# Substitutions in a nanobody designed against a DUF29 protein

The target is a DUF29 domain-containing protein from Acetobacteraceae.

Target sequence: MRDGPLHDRDFYTWTRQQVAALRRLAETHANLTEGLDLPNLIEEVEDFGSEQVHKIESNLRRLMQRLIYVALAPEARSVRHWRGEIIAFRHNAANRYLASMRQEVEPRLDRTWRVARRAAAETLGRDLRHLPETCPFTLDELLDEDAPLDQLLARLTPEAPDHA

Starting nanobody, numbered sequentially along the chain: QVQLVESGGGLVQPGGSLRLSCAASGFTFGFYGMAWFRQAPGKEREGVSWLSITGKRTTYVDSVKDRFTISRHNANNTVYLQMNMLKPEDTAIYYCAAQGGFLINEPAGAYSYWGQGTQVTVSS

Computed backbone of the complex, before any changes:
Amino acid sequence: MRDGPLHDRDFYTWTRQQVAALRRLAETHANLTEGLDLPNLIEEVEDFGSEQVHKIESNLRRLMQRLIYVALAPEARSVRHWRGEIIAFRHNAANRYLASMRQEVEPRLDRTWRVARRAAAETLGRDLRHLPETCPFTLDELLDEDAPLDQLLARLTPEAPDHA
Amino acid sequence: QVQLVESGGGLVQPGGSLRLSCAASGFTFGFYGMAWFRQAPGKEREGVSWLSITGKRTTYVDSVKDRFTISRHNANNTVYLQMNMLKPEDTAIYYCAAQGGFLINEPAGAYSYWGQGTQVTVSS
């Protein structure tokens, strides 16, 4: 964890605090905002923060897709390749993740899973409705690079569907 | 004091249209993202539509895409939801919500300001 100003230490939290400060400026000192396009400026700063979350979610979605491929097509020639991709996507998500993001990433995990399952169904040409409707993994499990992949894969076997 | 007041709900036949309005006060409306949520009896509140601070970005839940249109009119501090081709499954209390909007399509827990809701009933 780096020392230093918030922008360098936790860019995600910095964007949230800058948005709040800009709104407060507009609300309390509107006469000092001449020449500032505050609505667009605030939206652009929000977008910087949102892109941090989107990068994590994209890697988690791709990780989930490959977990589905390996679990449902274990005899495929590409299994070793997909396992390598799982490691890379997990690393990329874990490397970008900050604890301050949990409140935005964790509640969206089920949506990320649903999109991954739908995309995997199209790629595999299979009906995947036997897979859980909600994410069968915790955020911590997905981000833990030391956790064996086979623990995650076991959750996707046909013997143990989870519809809770 | 922040207030969001919804109006325009009512009873309508399948295939009909309604326009919901949400009048905002007590905050600088033009600096907040806005959303519509709905809650059917016995179900969790779900997002329906989202509108960014500038209005340049809109998002809709798949079930209402191409039927519902969200918009804002900053001069009168109002956000609208035009609902066309209404179906019985659209029956719900519709809520207007506001927050800083870091992500379009955010869950309800990310919203700090809420209206009291307006009932929409679609039945023959």

All structures and binding outcomes here are computed predictions, not measurements.

1. The first design is F31Y/T54R. In the binder's CDR1, Phe31 rests against target Ala26, Leu38, Pro39 and Ile42. In CDR2, Thr54 lies against target Pro39 and Asn40 and hydrogen-bonds to Glu43. Computed binding goes down, and the starting design is kept. No reliable bound structure emerges. Arginine may be too large for the close-fitting site at 54, although the two substitutions cannot be judged separately.

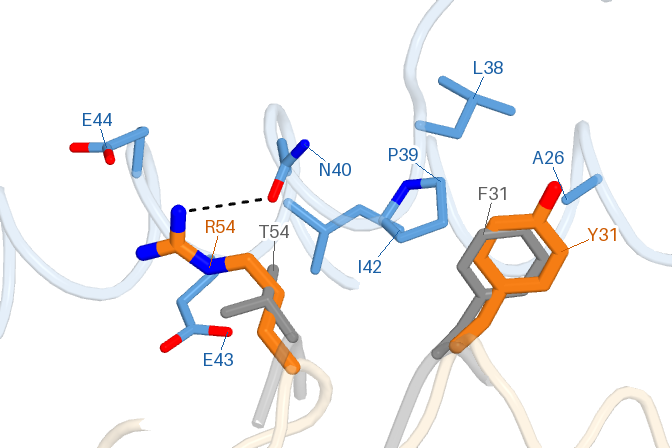
F31Y/T54R near target Ala26, Leu38, Pro39, Asn40, Ile42 and Glu43, with old side chains gray, new ones orange and target residues blue. The close-ups each come from a single predicted structure, whose polar contacts are dashed; the text goes by what most predictions agree on, which may be fewer bonds.

2. Q99G/P107R alters the binder's CDR3, where Gln99 has no lasting target contact and Pro107 only grazes the target's own Pro107. The result is a predicted gain, and this becomes the best design so far. Binder Arg107 forms a salt bridge with target Glu104, and Gly99 lightly touches target Arg23. Binder Gly100 loses its backbone hydrogen bond to that arginine, and Leu103 leaves target Arg108. The new charge pair plausibly outweighs these losses, though the flexible glycine may also contribute.

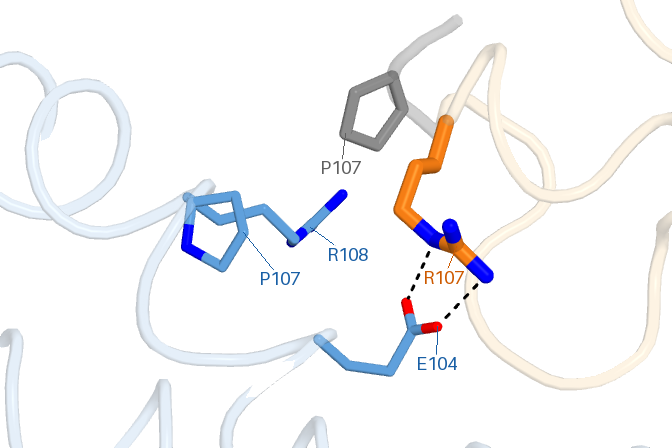
P107R with target Glu104, Pro107 and Arg108.

3. In T54S/K56R/I104F, the binder residues replaced are Thr54, hydrogen-bonded to target Glu43; Lys56, hydrogen-bonded to target Asn40; and Ile104, which brushes target His54 and Arg108. Computed binding is essentially unchanged, and the substitutions are not carried forward. Ser54 and Arg56 preserve their predecessors' hydrogen bonds, and Phe104 makes a backbone hydrogen bond to target Arg108. CDR3 gains other contacts while binder Ile53 loses its backbone bond to target Glu43, so the effects may cancel.

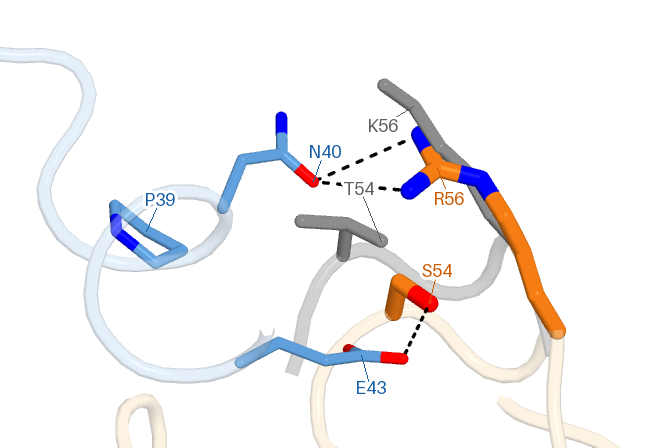
T54S/K56R beside target Pro39, Asn40 and Glu43.

4. G99A/E106K adds a methyl group to binder Gly99, which just reaches target Arg23, and reverses the charge of Glu106, a salt-bridge partner of target Arg108. Computed binding goes down sharply, and design 2 stays in place. The nanobody can no longer be positioned with confidence. Lysine may be repelled by the target arginine, and alanine may restrict a loop shape that glycine allows.

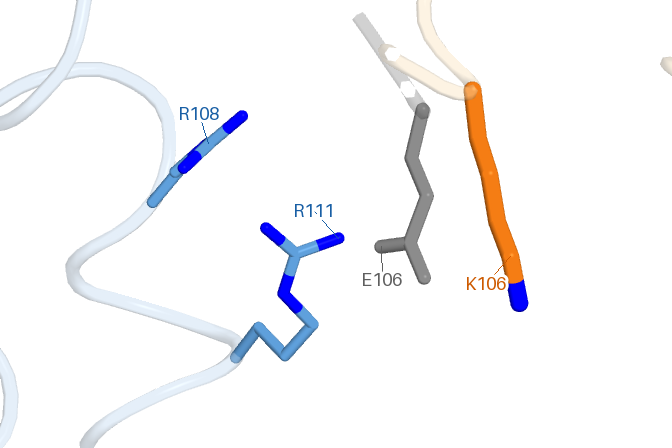
E106K with target Arg108 and Arg111.

5. Next is Y32D/F102L/L103K. Binder Tyr32 lies against target Arg23 and hydrogen-bonds to Glu27. Binder Phe102 touches target Val19 and makes a backbone hydrogen bond to Ser50, while binder Leu103 meets target Glu104. A large predicted loss rules the design out. Without a dependable complex the cause is uncertain, but aspartate at 32 removes an aromatic surface and would put a negative charge near target Glu27.

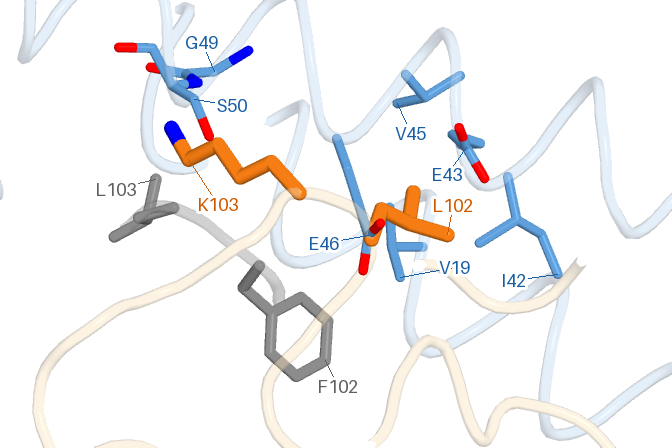
F102L/L103K near target Val19, Glu46 and Ser50.

6. G101A/I104L changes two lightly engaged binder residues: Gly101 skims target Glu46, and Ile104 skims target His54 and Arg108. Computed binding holds about level, so design 2 remains the best design so far. Ala101 now touches target Val19 and makes a backbone hydrogen bond to target Arg16, while Leu104 grazes target Arg108. These modest changes appear to be tolerated, but the added contacts bring no predicted advantage.

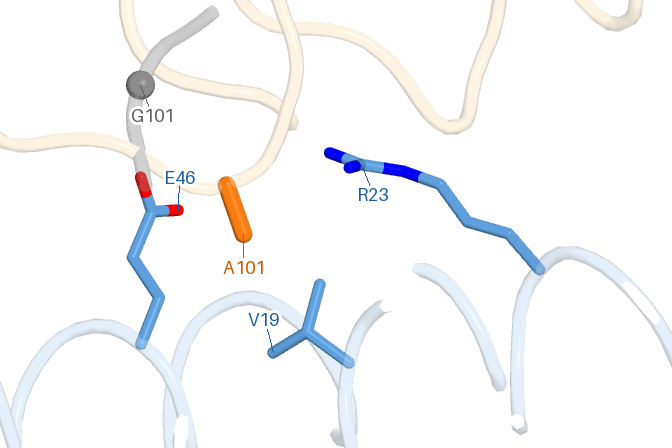
G101A with target Val19, Arg23 and Glu46.

7. E106R/R107A replaces neighboring salt-bridge partners, binder Glu106 paired with target Arg108 and binder Arg107 paired with target Glu104. The predicted loss is large, and neither substitution is kept. No trustworthy binding arrangement is found. A likely explanation is that the loop's charges no longer complement the target: alanine cannot pair with Glu104, and the new arginine would face another arginine.

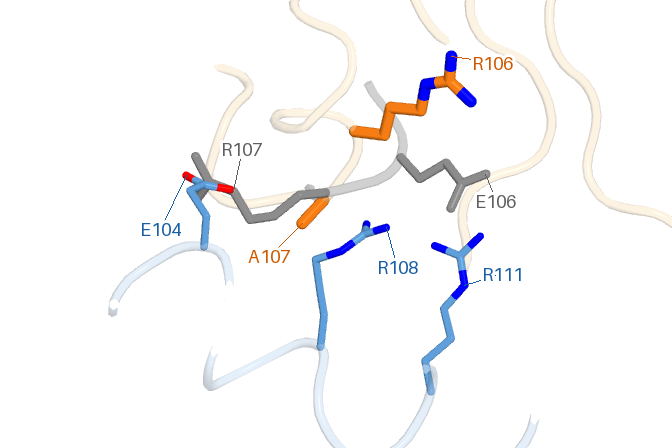
E106R/R107A beside target Glu104, Arg108 and Arg111.

8. T54S/I104T/E106Q trims binder Thr54 at target Glu43, makes Ile104 more polar where it brushes target His54 and Arg108, and neutralizes Glu106, which pairs with that arginine. Computed binding goes far down, and the design is dropped. Its placement on the target is unresolved. Because serine at 54 is tolerated in design 3, suspicion falls on one or both CDR3 substitutions.

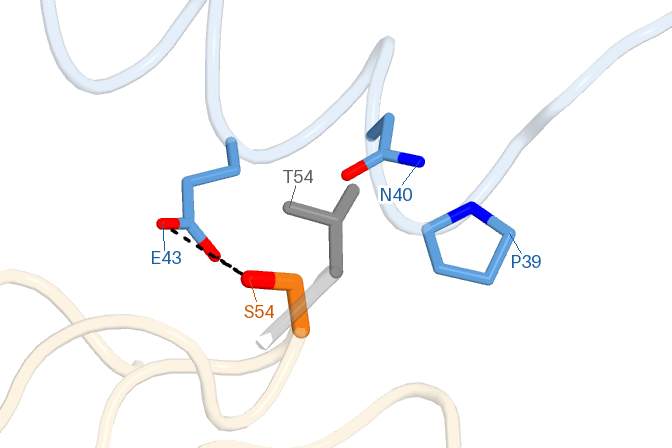
T54S with target Pro39, Asn40 and Glu43.

9. Y32D/L103I exchanges binder Tyr32, which engages target Arg23 and Glu27, and Leu103, which leans on target Glu104. This gives a large predicted loss and is set aside. No convincing complex is modelled. Y32D is shared with design 5, which points toward a need for the tyrosine, but both designs also alter Leu103, and even the different branching of isoleucine could matter.

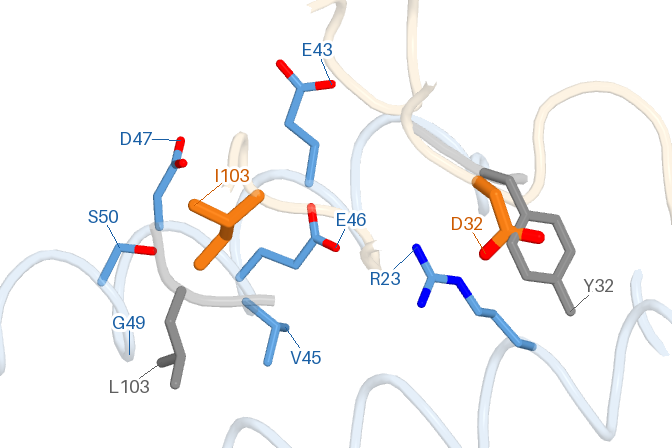
Y32D/L103I near target Arg23, Glu46, Asp47 and Ser50.

10. In I53R/E106L, binder Ile53 starts against target Pro39 and Ile42, with a backbone hydrogen bond to Glu43, and binder Glu106 starts paired with target Arg108. Computed binding drops steeply, leaving design 2 as the best design so far. The new contacts cannot be assigned reliably. A long, charged arginine probably suits the nonpolar patch poorly, though leucine at 106 may share responsibility.

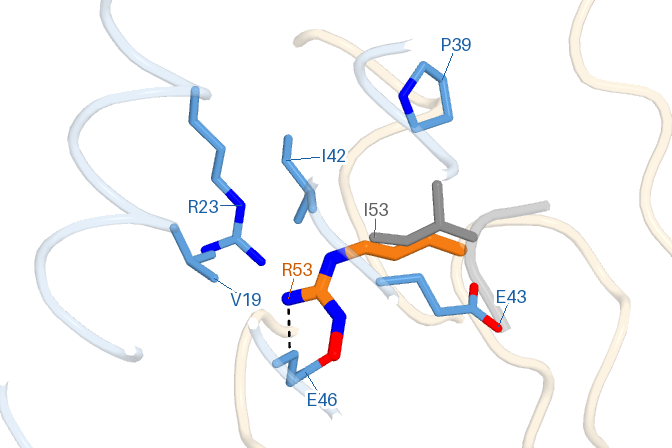
I53R with target Pro39, Ile42, Glu43 and Glu46.

11. T28A/E106P replaces binder Thr28, in contact with target Glu27, and Glu106, salt-bridged to target Arg108. Computed binding goes up, making this the best design so far. Ala28 still touches target Glu27, while Pro106 only grazes target Arg108. Binder Ile104 gains a backbone hydrogen bond to that arginine, and Ile53 settles against target Glu43. The salt bridge is thus dispensable here. Proline may hold CDR3 in a favorable shape, although its effect is not separated from that of T28A.

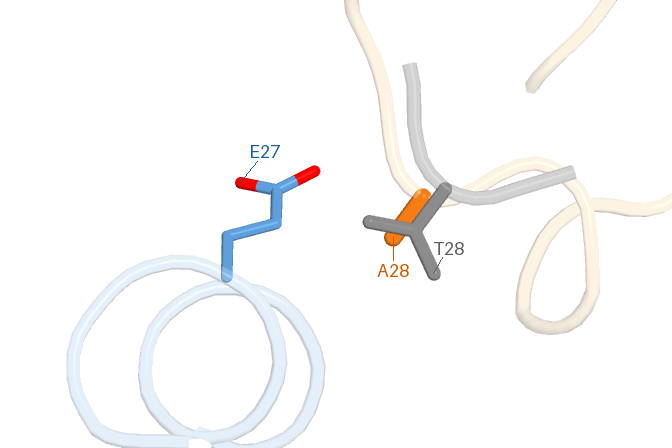
T28A beside target Glu27.

12. S52H/P106D enlarges binder Ser52, which lightly contacts target Glu43, and puts an acid in place of Pro106, at the edge of target Arg108. The outcome is a large predicted loss, and design 11 is retained. The bound position becomes uncertain. Histidine may crowd the target helix, and aspartate, despite its complementary charge, gives up the backbone constraint of proline.

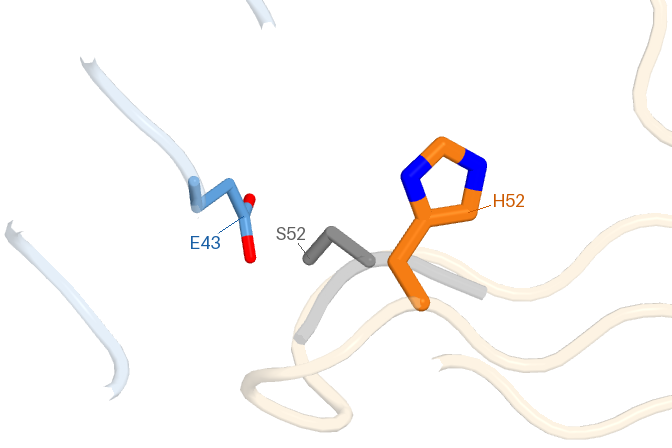
S52H next to target Glu43.

13. I53P/G101W/L103W spans two binder loops. Ile53 sits on target Pro39, Ile42 and Glu43, with a backbone hydrogen bond to the last; Gly101 skims target Glu46; and Leu103 touches target Ser50. Computed binding goes down heavily, and all three substitutions are discarded. There is no credible complex to inspect. Proline lacks a backbone NH and could distort CDR2, while two tryptophans may need more room than CDR3 has.

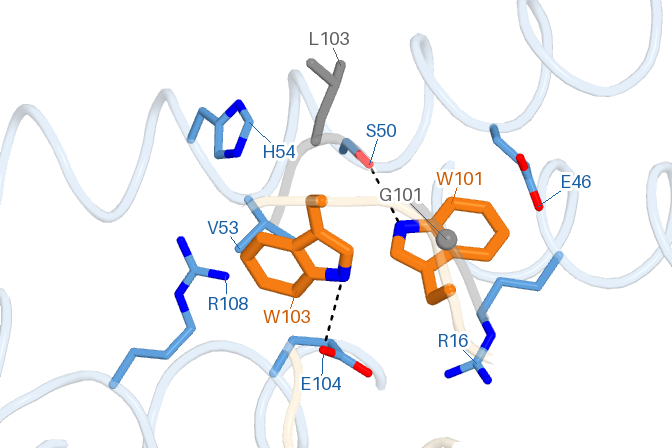
G101W/L103W among target Arg16, Glu46, Ser50, Val53 and His54.

14. S52F/F102M alters binder Ser52, in slight contact with target Glu43, and Phe102, which has no persistent target partner in design 11. A large predicted loss follows, and the pair is not adopted. The model finds no firm placement, and the sparse original contacts do not explain why. Together with design 12, the result suggests that position 52 has little space for a ring.

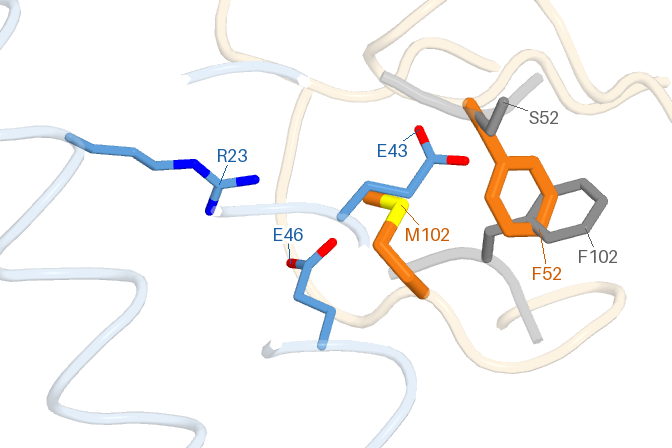
S52F/F102M with target Arg23, Glu43 and Glu46.

15. T54Y/L103N replaces binder Thr54, nestled against target Pro39 and Asn40 and hydrogen-bonded to Glu43, along with binder Leu103, which rests on target Ser50. Computed binding falls far below that of design 11, which is kept. No well-defined complex results. Tyrosine retains a hydroxyl but probably holds it too far out to reproduce the threonine's bond, and asparagine removes nonpolar surface at 103.

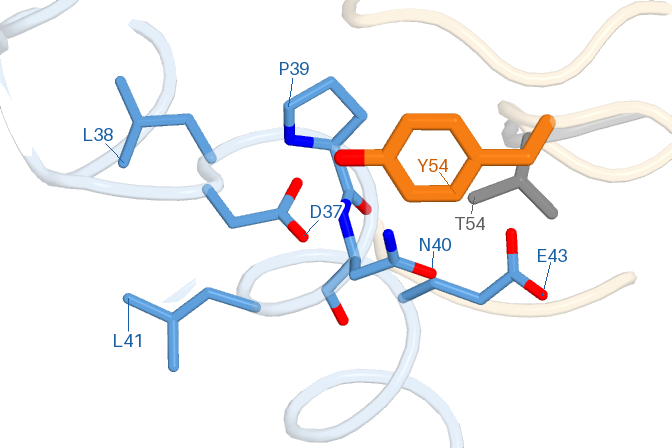
T54Y near target Pro39, Asn40 and Glu43.

16. K56Y/G99K changes binder Lys56, hydrogen-bonded to target Asn40, and Gly99, now without a stable target contact. The design shows a large predicted loss and goes no further. Its binding geometry is unreliable, so the cause remains open. Tyrosine may fit poorly where flexible lysine and arginine both serve, or a long side chain at 99 may disturb the base of CDR3.

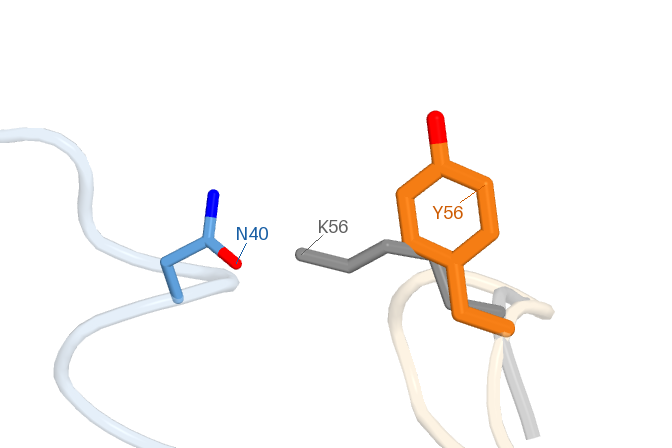
K56Y beside target Asn40.

17. F31Y/T54S/N105S touches all three binder loops. Phe31 covers target Ala26, Leu38, Pro39 and Ile42; Thr54 hydrogen-bonds to target Glu43; and Asn105 brushes target Arg108 and Arg111. Computed binding goes up sharply, and this becomes the best design so far. Tyr31 keeps the same contacts, Ser54 keeps the hydrogen bonds with less packing, and Ser105 hydrogen-bonds to target Glu104. Framework Asp62 gains a salt bridge with target Arg118, and binder Phe102 meets target Asp47 and Ser50. Binder Lys56 releases target Asn40, and binder Arg107 leaves target Pro107. The new serine bond may help seat CDR3, but no substitution can be credited alone. The tolerance of Tyr31 does suggest that T54R drives the loss in design 1.

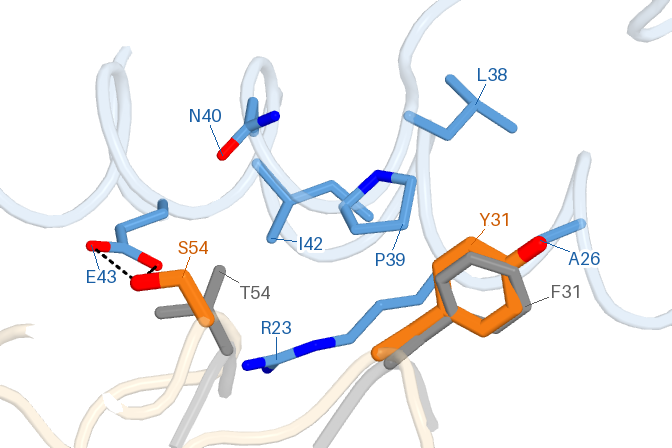
F31Y/T54S with target Arg23, Ala26, Leu38, Pro39, Ile42 and Glu43.

18. I104E/P106Y replaces binder Ile104, which makes a backbone hydrogen bond to target Arg108, and Pro106, which lies against target Pro107 and Arg108. The predicted loss is large, so design 17 stands. Binder Glu104 hydrogen-bonds to target Tyr12 and forms a salt bridge with Arg16, but also presses against the target's own Glu104. Binder Tyr106 touches target Pro107 and hydrogen-bonds to the backbone of Gln103. Meanwhile, binder Asp62 loses target Arg118, and Phe102 loses target Asp47 and Ser50. Like-charge repulsion and removal of the proline may shift the loop, costing more than the new bonds supply.

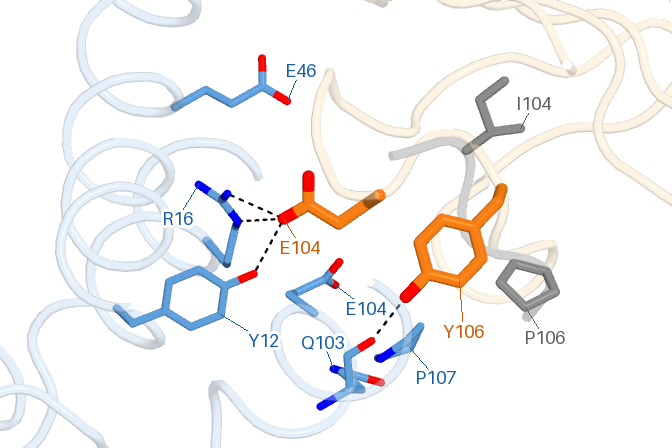
I104E/P106Y among target Tyr12, Arg16, Gln103, Glu104 and Pro107.

The best design overall is design 17, which carries T28A/F31Y/T54S/Q99G/N105S/E106P/P107R. It shows a large predicted gain over the starting nanobody, and its interface is modelled with moderate confidence.

Final sequence: QVQLVESGGGLVQPGGSLRLSCAASGFAFGYYGMAWFRQAPGKEREGVSWLSISGKRTTYVDSVKDRFTISRHNANNTVYLQMNMLKPEDTAIYYCAAGGGFLISPRAGAYSYWGQGTQVTVSS

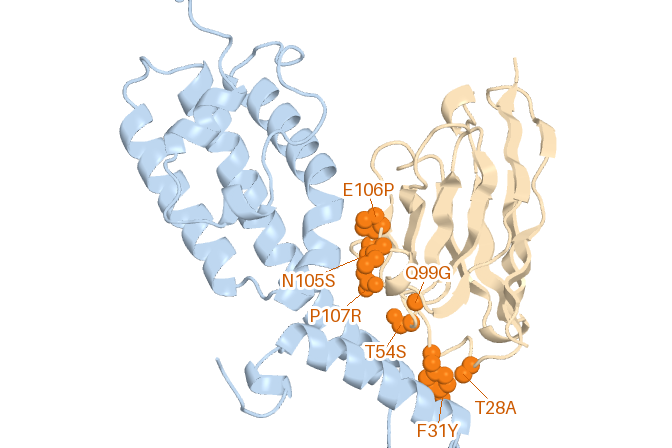
The whole final complex, with the target pale blue, the binder pale orange and side chains that differ from the start as orange spheres.

For this helical target surface, the predictions favor aromatic residues in the binder's CDR1: one at 31 to cover target Ala26, Leu38, Pro39 and Ile42, and tyrosine at 32 to engage target Arg23 and Glu27. In CDR2 they favor nonpolar Ile53 between small hydroxyl-bearing residues, serine at 52 and serine or threonine at 54, all close to target Glu43. Binder Arg57 and Asp62 supply charges opposite to those of target Asp47 and Arg118.

In CDR3, the favored pattern is glycine at 99, nonpolar Phe102 and Leu103 along the target helix bearing Ser50 and His54, and proline at 106, with backbone hydrogen bonds from 103 and 104 to target Arg108. Binder Ser105 and Arg107 offer a hydroxyl and a positive charge to target Glu104.

The predictions argue against bulky residues at binder positions 52 and 54, aspartate at 32, arginine or proline at 53, an acid at 104, a positive charge at 106, and replacement of Gly99 or Leu103. Because every design combines substitutions, each of these preferences is an inference.